# Mutating a minibinder against a URO-D domain protein

Our target was a uroporphyrinogen decarboxylase (URO-D) domain-containing protein from Eubacteriales.

Target sequence: MFDTLFASGTIMSKDMWIEMESDAIKALADVCHERGVLVMIHNCGEKPYFDAQIEATNPIAFSFLHPPADCADFAECKEKYGKTLGLIGCVPPPMVVTSTDEAWVEECKRQIDIFGKDSGYMLATGCEYPSGSDFRKAELMVEVAKTYTPYKEA

Starting binder: RPFDPATDYFVAVVEDEESNTFTVWAWRNNRSGRPSIALTLIVENEEERREAQRIADDMRDWALAQ

A model of the two together, with the target as the first chain:
Amino acid sequence: MFDTLFASGTIMSKDMWIEMESDAIKALADVCHERGVLVMIHNCGEKPYFDAQIEATNPIAFSFLHPPADCADFAECKEKYGKTLGLIGCVPPPMVVTSTDEAWVEECKRQIDIFGKDSGYMLATGCEYPSGSDFRKAELMVEVAKTYTPYKEA
Amino acid sequence: RPFDPATDYFVAVVEDEESNTFTVWAWRNNRSGRPSIALTLIVENEEERREAQRIADDMRDWALAQ
Repeated sequence: MFDTLFASGTIMSKDMWIEMESDAIKALADVCHERGVLVMIHNCGEKPYFDAQIEATNPIAFSFLHPPADCADFAECKEKYGKTLGLIGCVPPPMVVTSTDEAWVEECKRQIDIFGKDSGYMLATGCEYPSGSDFRKAELMVEVAKTYTPYKEA
Repeated sequence: RPFDPATDYFVAVVEDEESNTFTVWAWRNNRSGRPSIALTLIVENEEERREAQRIADDMRDWALAQ
């Protein structure tokens, strides 16, 4: 999984990222593809450049926290990218520490409501689970994934 | 063949000793219609490692039963 935080609208422009980093990450992704290794991207920055990063790396999935630079919200992201790209996220890691169990469960369900239709979604925190936190919220997230199936169709 | 996130599945547990992370991937299966899950846990001691491994085993057993 490649971490591409700098490909974010709050850090640098898309043209600047293309000039500065995309050729290097494309070269790494090309080696992976030549070896039959799947590529995944992680970018938990604000306004990530999905279009540029997908073009450079041809990933199977994208792990993120915030709506892409070219989308107004997560629902638009699912509509635009979710047919051909796995989407991974986008539960805010700070909620592990700050939320009640009830609020946490509702956020996990909200993520599934937005992204879960037609498969291709993986429920996750949008970045690493906070260090030093107990794993209760992680266990609750697993239980939501096991039991909350609003799109269960044959 | 190319991986298709709409229909393919996998279960993987990845431990990165350099970052002390323990990542579990339990991907989607279209036939089940269930959401997949991924967790990146930071393990700072043996108790947390055992808890992370237990969570990973539960996720793996669940994904394989689909």

Every structure and every effect on binding here was a computational prediction, not a measurement.

## 1. Position 62

We began with tryptophan 62 to phenylalanine, and predicted binding was on a par with the template, our best design so far, which at this point was the starting binder. From the binder's helix, Trp62 had rested against the target's Lys146. The smaller ring kept that contact and also reached Ala145, so either aromatic seemed to serve.

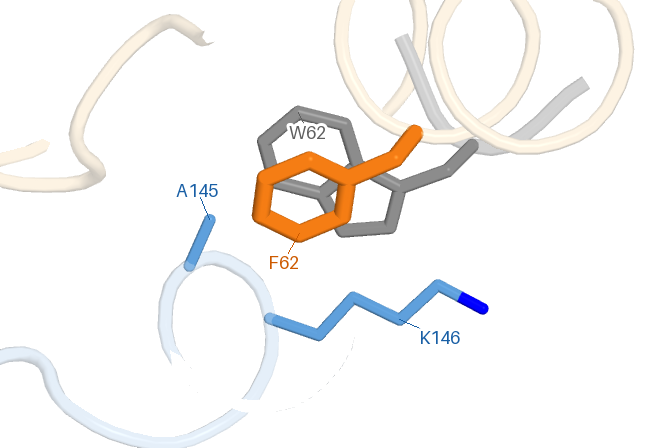
Tryptophan 62 to phenylalanine beside Ala145 and Lys146, with the old side chain gray, the new one orange and target residues blue. The close-ups each come from a single predicted structure, whose polar contacts are dashed; the text counts only contacts that most of the models share.

## 2. Positions 25, 34 and 44

Predicted binding after tryptophan 25 to serine, arginine 34 to lysine and glutamate 44 to glutamine was tentatively unchanged. Ser25 gave up the tryptophan's hydrophobic contacts with the target's Met1, Met40, Ile88 and Met122. Meanwhile, Lys34 lay against target Lys146 and Thr149, and Gln44 hydrogen-bonded to the backbone of target Gly132. Gains and losses may have cancelled.

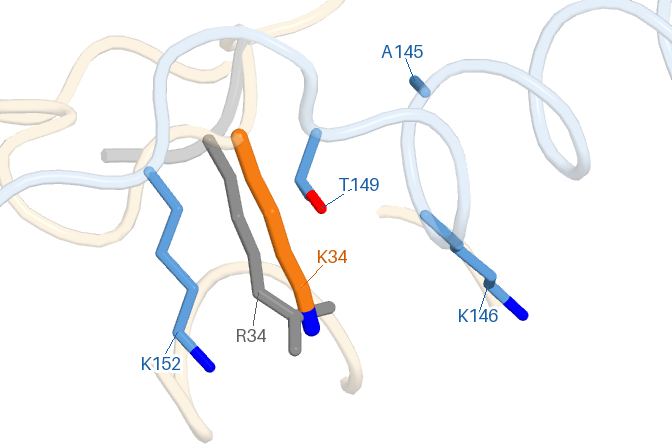
Arginine 34 to lysine, with the target's Ala145, Lys146, Thr149 and Lys152.

## 3. Positions 5, 51 and 55

For proline 5 to asparagine, glutamate 51 to glutamine and isoleucine 55 to glutamine, the predicted outlook was negative. This variant could not be placed reliably on the target. Pro5 had only grazed the surface, whereas the helix residues Glu51 and Ile55 had both leaned on target Phe135. Putting a polar amide in place of isoleucine beside that ring was a plausible cost, though we could not separate the mutations.

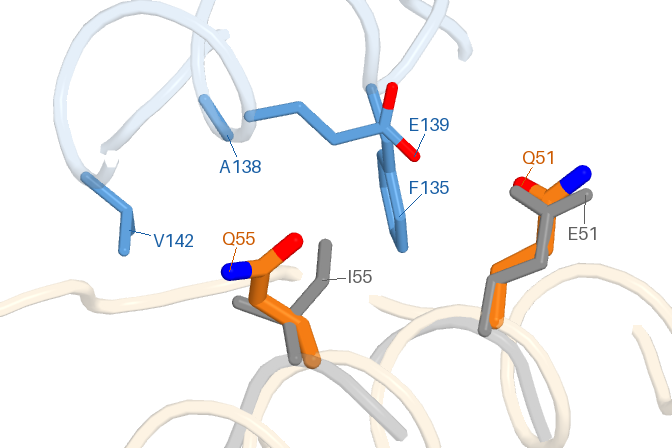
Isoleucine 55 to glutamine and glutamate 51 to glutamine, with the target's Phe135, Ala138, Glu139 and Val142.

## 4. Position 58

With aspartate 58 to serine, the computed result was parity with the template. In the binder's helix, Asp58 had formed a salt bridge with target Lys146 while sitting near the like charge of Glu143. Removing both attraction and repulsion might have evened out, but the variant's pose was too uncertain to tell.

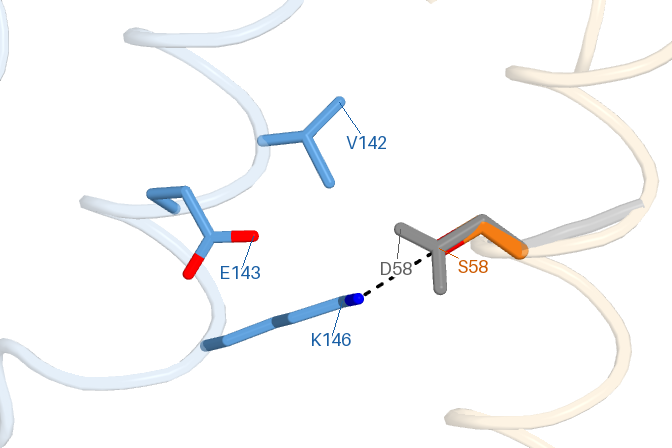
Aspartate 58 to serine, with the target's Val142, Glu143 and Lys146.

## 5. Position 40

After threonine 40 to tyrosine, predicted binding improved. This position lay in the binder's third strand, where threonine had touched target Glu128 and made a backbone hydrogen bond with Tyr129. Tyrosine preserved the backbone bond, settled against target Ala124 and hydrogen-bonded to Ser63. Its long ring, tipped with a hydroxyl, apparently reached partners that threonine could not. This variant became the template.

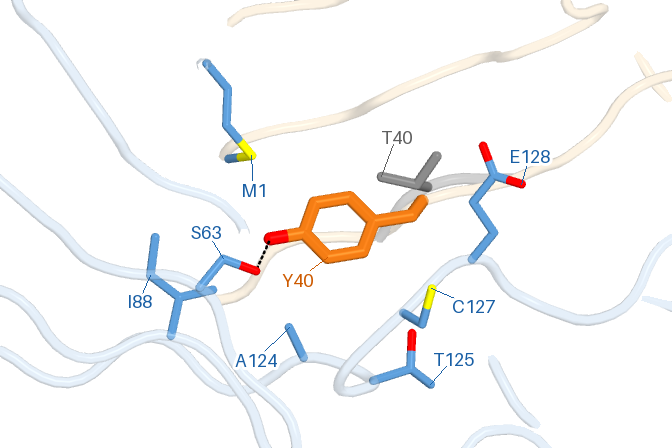
Threonine 40 to tyrosine, with the target's Met1, Ser63, Ile88, Ala124, Thr125, Cys127 and Glu128.

## 6. Positions 35, 44 and 52

Next came proline 35 to tryptophan, glutamate 44 to tyrosine and alanine 52 to phenylalanine, and the predicted outlook was strongly negative. No dependable pose emerged. The loop residue Pro35 had nestled against the target's Ile112, Tyr121 and Ala145, and the helix residue Ala52 against Phe135, while Glu44 had been peripheral. Large rings may have crowded the snug sites, but no single mutation could be blamed.

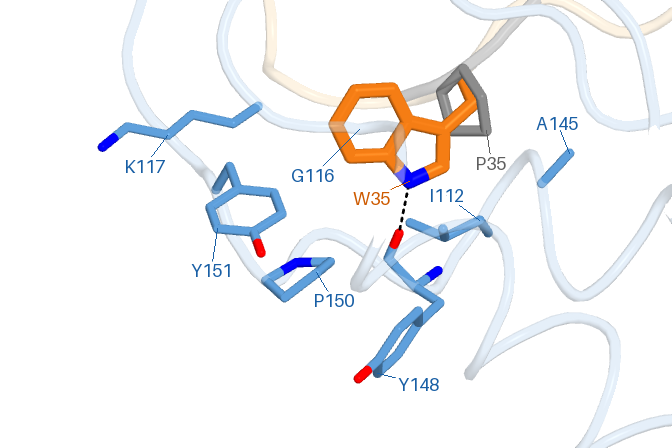
Proline 35 to tryptophan, with the target's Ile112, Gly116, Lys117, Ala145, Tyr148, Pro150 and Tyr151.

## 7. Position 33

When we examined glycine 33 to proline, modelled binding came out level with the template. Glycine, in the loop leading into the third strand, had only brushed the target's tail. Proline made firmer contact there, with Thr149 and Glu153. The loop evidently tolerated a rigid residue, but the added contact brought no clear benefit, and we kept glycine for now.

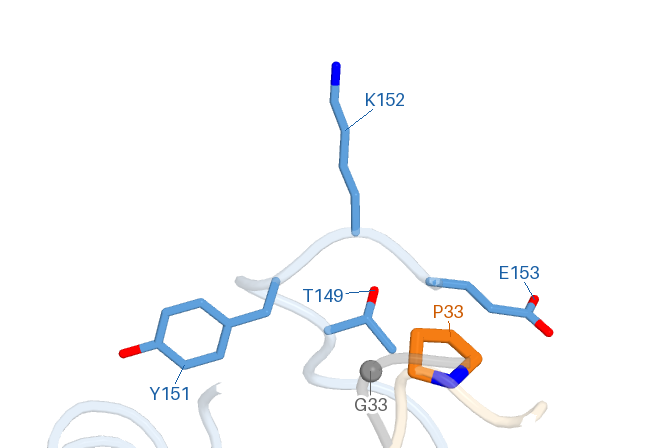
Glycine 33 to proline, with the target's Thr149, Tyr151, Lys152 and Glu153.

## 8. Position 38

Predicted binding after alanine 38 to leucine was tentatively reduced. In the third strand, Ala38 had touched target Met122 and paired its backbone with Leu123. Leucine retained both interactions and added Ile88 and Ala124, while the binder's Arg34 lost touch with target Lys146. More contact was therefore no guarantee of a better design, perhaps because the extra bulk disturbed how the strand sat.

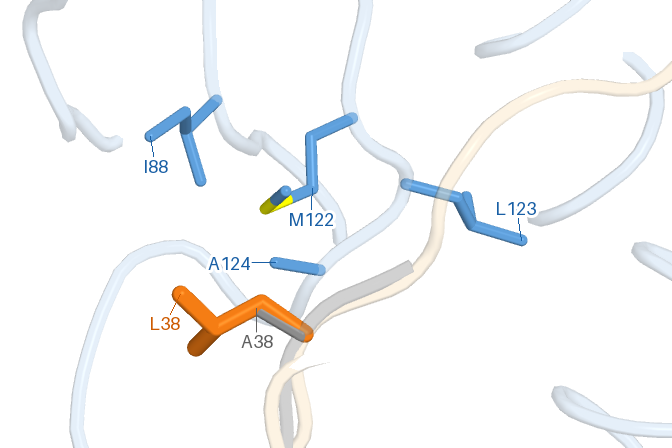
Alanine 38 to leucine, with the target's Ile88, Met122, Leu123 and Ala124.

## 9. Position 42

For isoleucine 42 to leucine, the binding forecast was negative. Both side chains lay against the target's Glu128 and Ser131, so the contacts did not explain the loss. Isoleucine branches close to the backbone and generally suits strands better than leucine, which may have mattered at the end of the third strand.

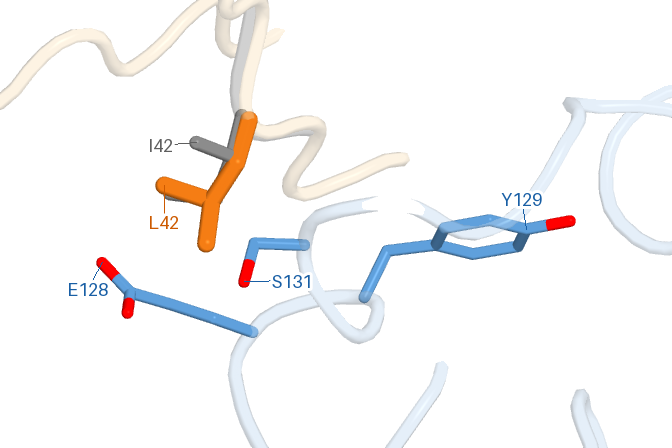
Isoleucine 42 to leucine, with the target's Glu128, Tyr129 and Ser131.

## 10. Position 3

Phenylalanine 3 to leucine gave predicted binding that matched the template. Near the binder's amino terminus, Phe3 had rested on target Leu38, whereas leucine found no lasting partner. Elsewhere, the binder's Leu39 picked up target Val142. The terminal aromatic contact appeared dispensable, though the template stayed as it was.

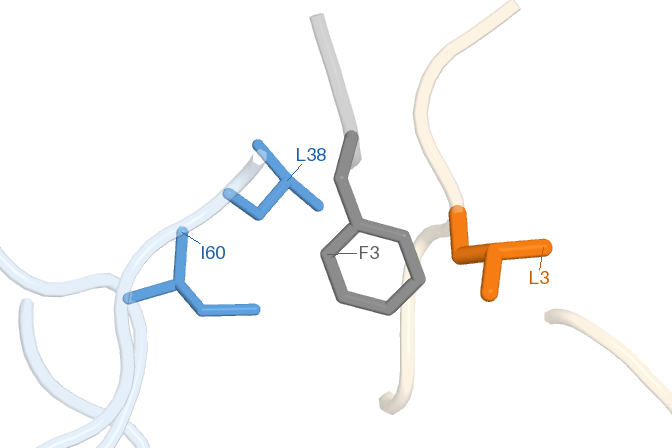
Phenylalanine 3 to leucine, with the target's Leu38 and Ile60.

## 11. Positions 31, 41 and 59

After arginine 31 to tyrosine, leucine 41 to valine and methionine 59 to tryptophan, predicted binding fell. Tyr31 lost the arginine's contact with target Glu153, while Val41 still met Tyr129 and Phe135. In the helix, Trp59 left methionine's partner, target Val142, for Ala145 and Lys146, and the binder's Ile37 came away from Met141 and Val142. Disturbed hydrophobic packing against this target helix was a likely cost, although the mutations were never tested apart.

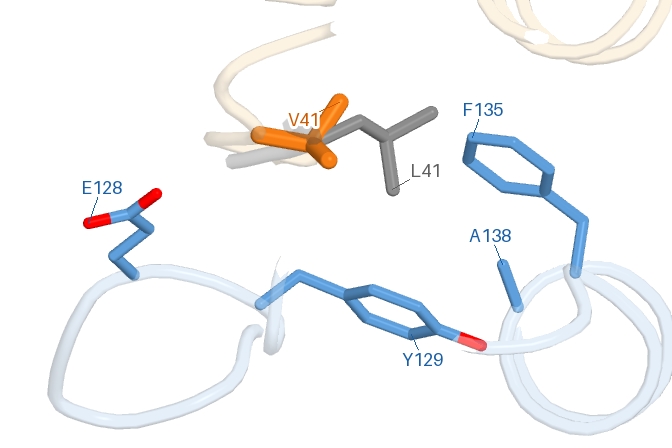
Leucine 41 to valine, with the target's Glu128, Tyr129, Phe135 and Ala138.

## 12. Position 34

The predicted outlook for arginine 34 to histidine was positive. In the template's loop, arginine had lain against target Lys146 and Thr149 and hydrogen-bonded to the Lys146 backbone. Histidine kept all this and also bonded to the backbone of Ala145, although the binder's Pro35 lost contact with target Tyr121. A compact, mostly neutral ring probably suited this lysine-flanked helix end better than a long, positive chain. We took this variant as the template.

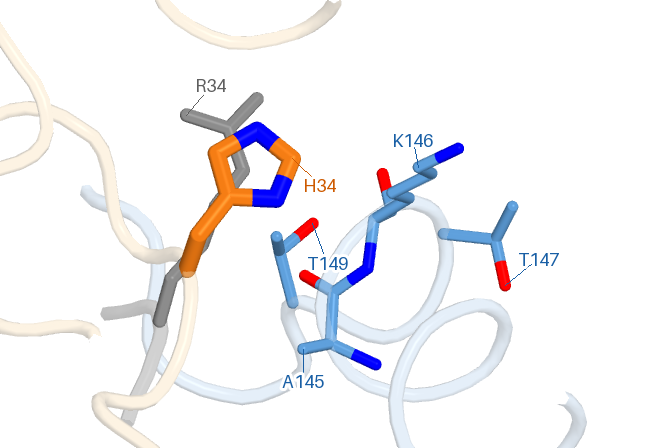
Arginine 34 to histidine, with the target's Ala145, Lys146, Thr147 and Thr149.

## 13. Position 35

For proline 35 to alanine, the computed result was a loss relative to the template. Proline had spanned the target's Ile112 and Ala145, but alanine reached only Ile112. Together with the earlier tryptophan variant, this suggested a site fitted to proline's size, and perhaps a loop that relied on its stiffness.

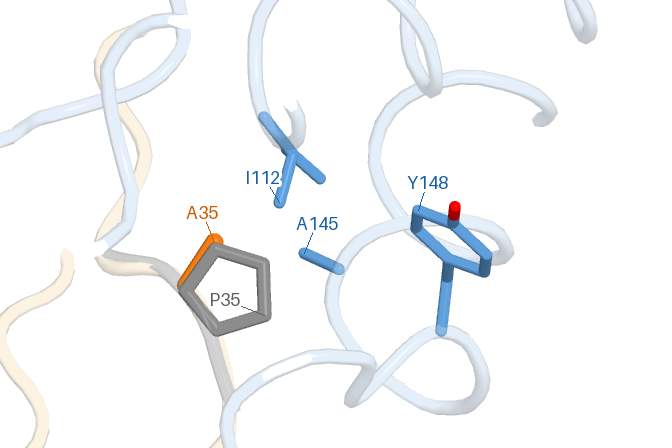
Proline 35 to alanine, with the target's Ile112, Ala145 and Tyr148.

## 14. Positions 1, 33 and 51

Predicted binding after arginine 1 to serine, glycine 33 to proline and glutamate 51 to arginine was tentatively improved. Position 1 had no stable target contact before or after, and Pro33 now lay against target Thr149 and Lys152. Glu51 had sat uncomfortably near the target's Glu139, whereas Arg51 formed salt bridges with Asp134 and Glu139 while still touching Phe135.

Since Pro33 alone had been neutral on an earlier template, the charge reversal was the likeliest explanation, but it was never isolated. All these mutations went into the new template.

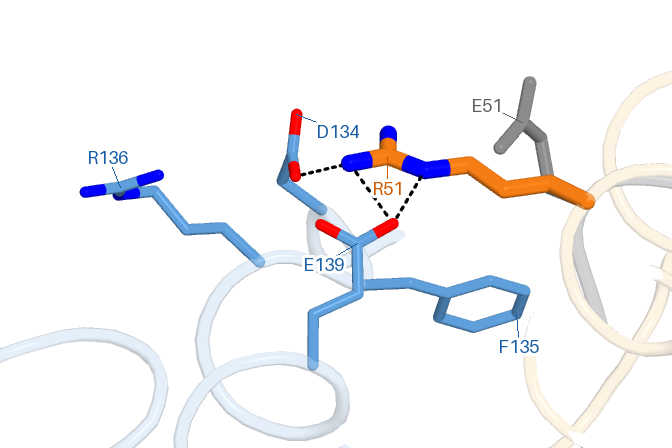
Glutamate 51 to arginine, with the target's Asp134, Phe135, Arg136 and Glu139.

## 15. Position 42

With isoleucine 42 to proline, the modelled outlook was negative. Proline kept the contacts with target Glu128 and Ser131 and added Tyr129, so lost packing was not the explanation. Proline generally fits strands poorly, and as with leucine, the difference may have lain in backbone preference.

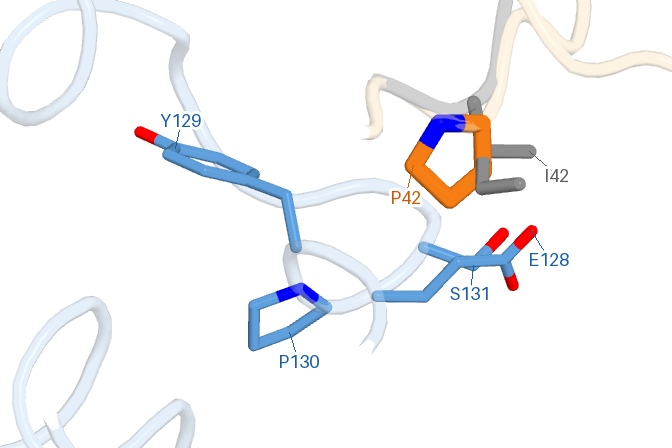
Isoleucine 42 to proline, with the target's Glu128, Tyr129, Pro130 and Ser131.

## 16. Positions 30, 44 and 55

We examined asparagine 30 to tyrosine, glutamate 44 to lysine and isoleucine 55 to alanine, and the prediction was a large loss. The variant's placement was unreliable. The loop residues Asn30 and Glu44 had made little or no contact, but Ile55 had pressed against the target's Phe135 and Glu139. Both variants that replaced Ile55 fared worse, pointing to its hydrophobic bulk, although each carried other mutations.

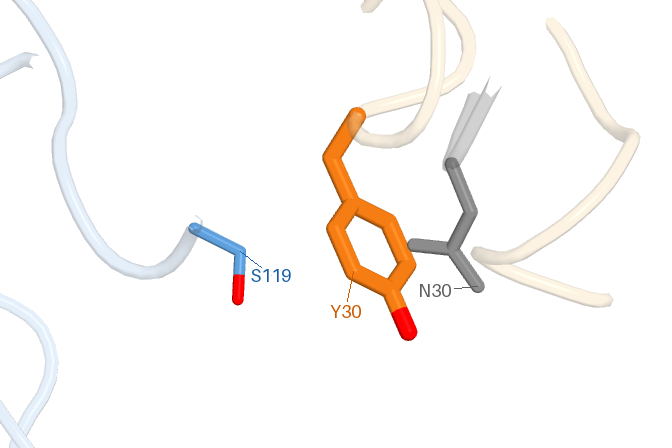
Asparagine 30 to tyrosine, laid onto the template's pose, with the target's Ser119.

## 17. What the predictions favored

The best design was variant 14, which carried Ser1, Pro33, His34, Tyr40 and Arg51. Its predicted binding was far better than that of the starting binder, and its interface was modelled with confidence.

Final binder: SPFDPATDYFVAVVEDEESNTFTVWAWRNNRSPHPSIALYLIVENEEERRRAQRIADDMRDWALAQ

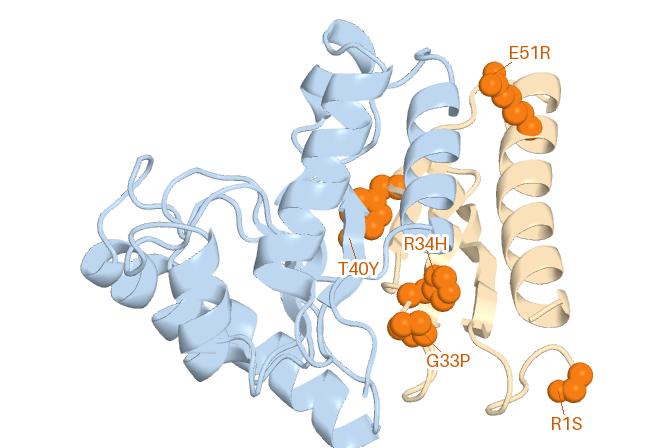
The whole final complex, with the target pale blue, the binder pale orange and side chains that differ from the start as orange spheres.

The predictions favored a binder strand that paired its backbone with the target's Leu123 and Tyr129. Along it, they preferred a small alanine at 38, isoleucine at 42, and tyrosine at 40 to reach target Ser63. In the preceding loop, they favored histidine at 34 for backbone hydrogen bonds and proline at 35 against target Ile112 and Ala145.

With less certainty, they supported hydrophobic side chains at binder positions 37, 41, 55 and 59, covering the target helix around Phe135 and Val142, and a positive charge at 51 facing Asp134 and Glu139. Positions 3 and 62 tolerated smaller hydrophobic residues.

The changes to avoid, by these predictions, were extra bulk at 38, leucine or proline at 42, replacing Pro35 and, probably, a small or polar residue at 55.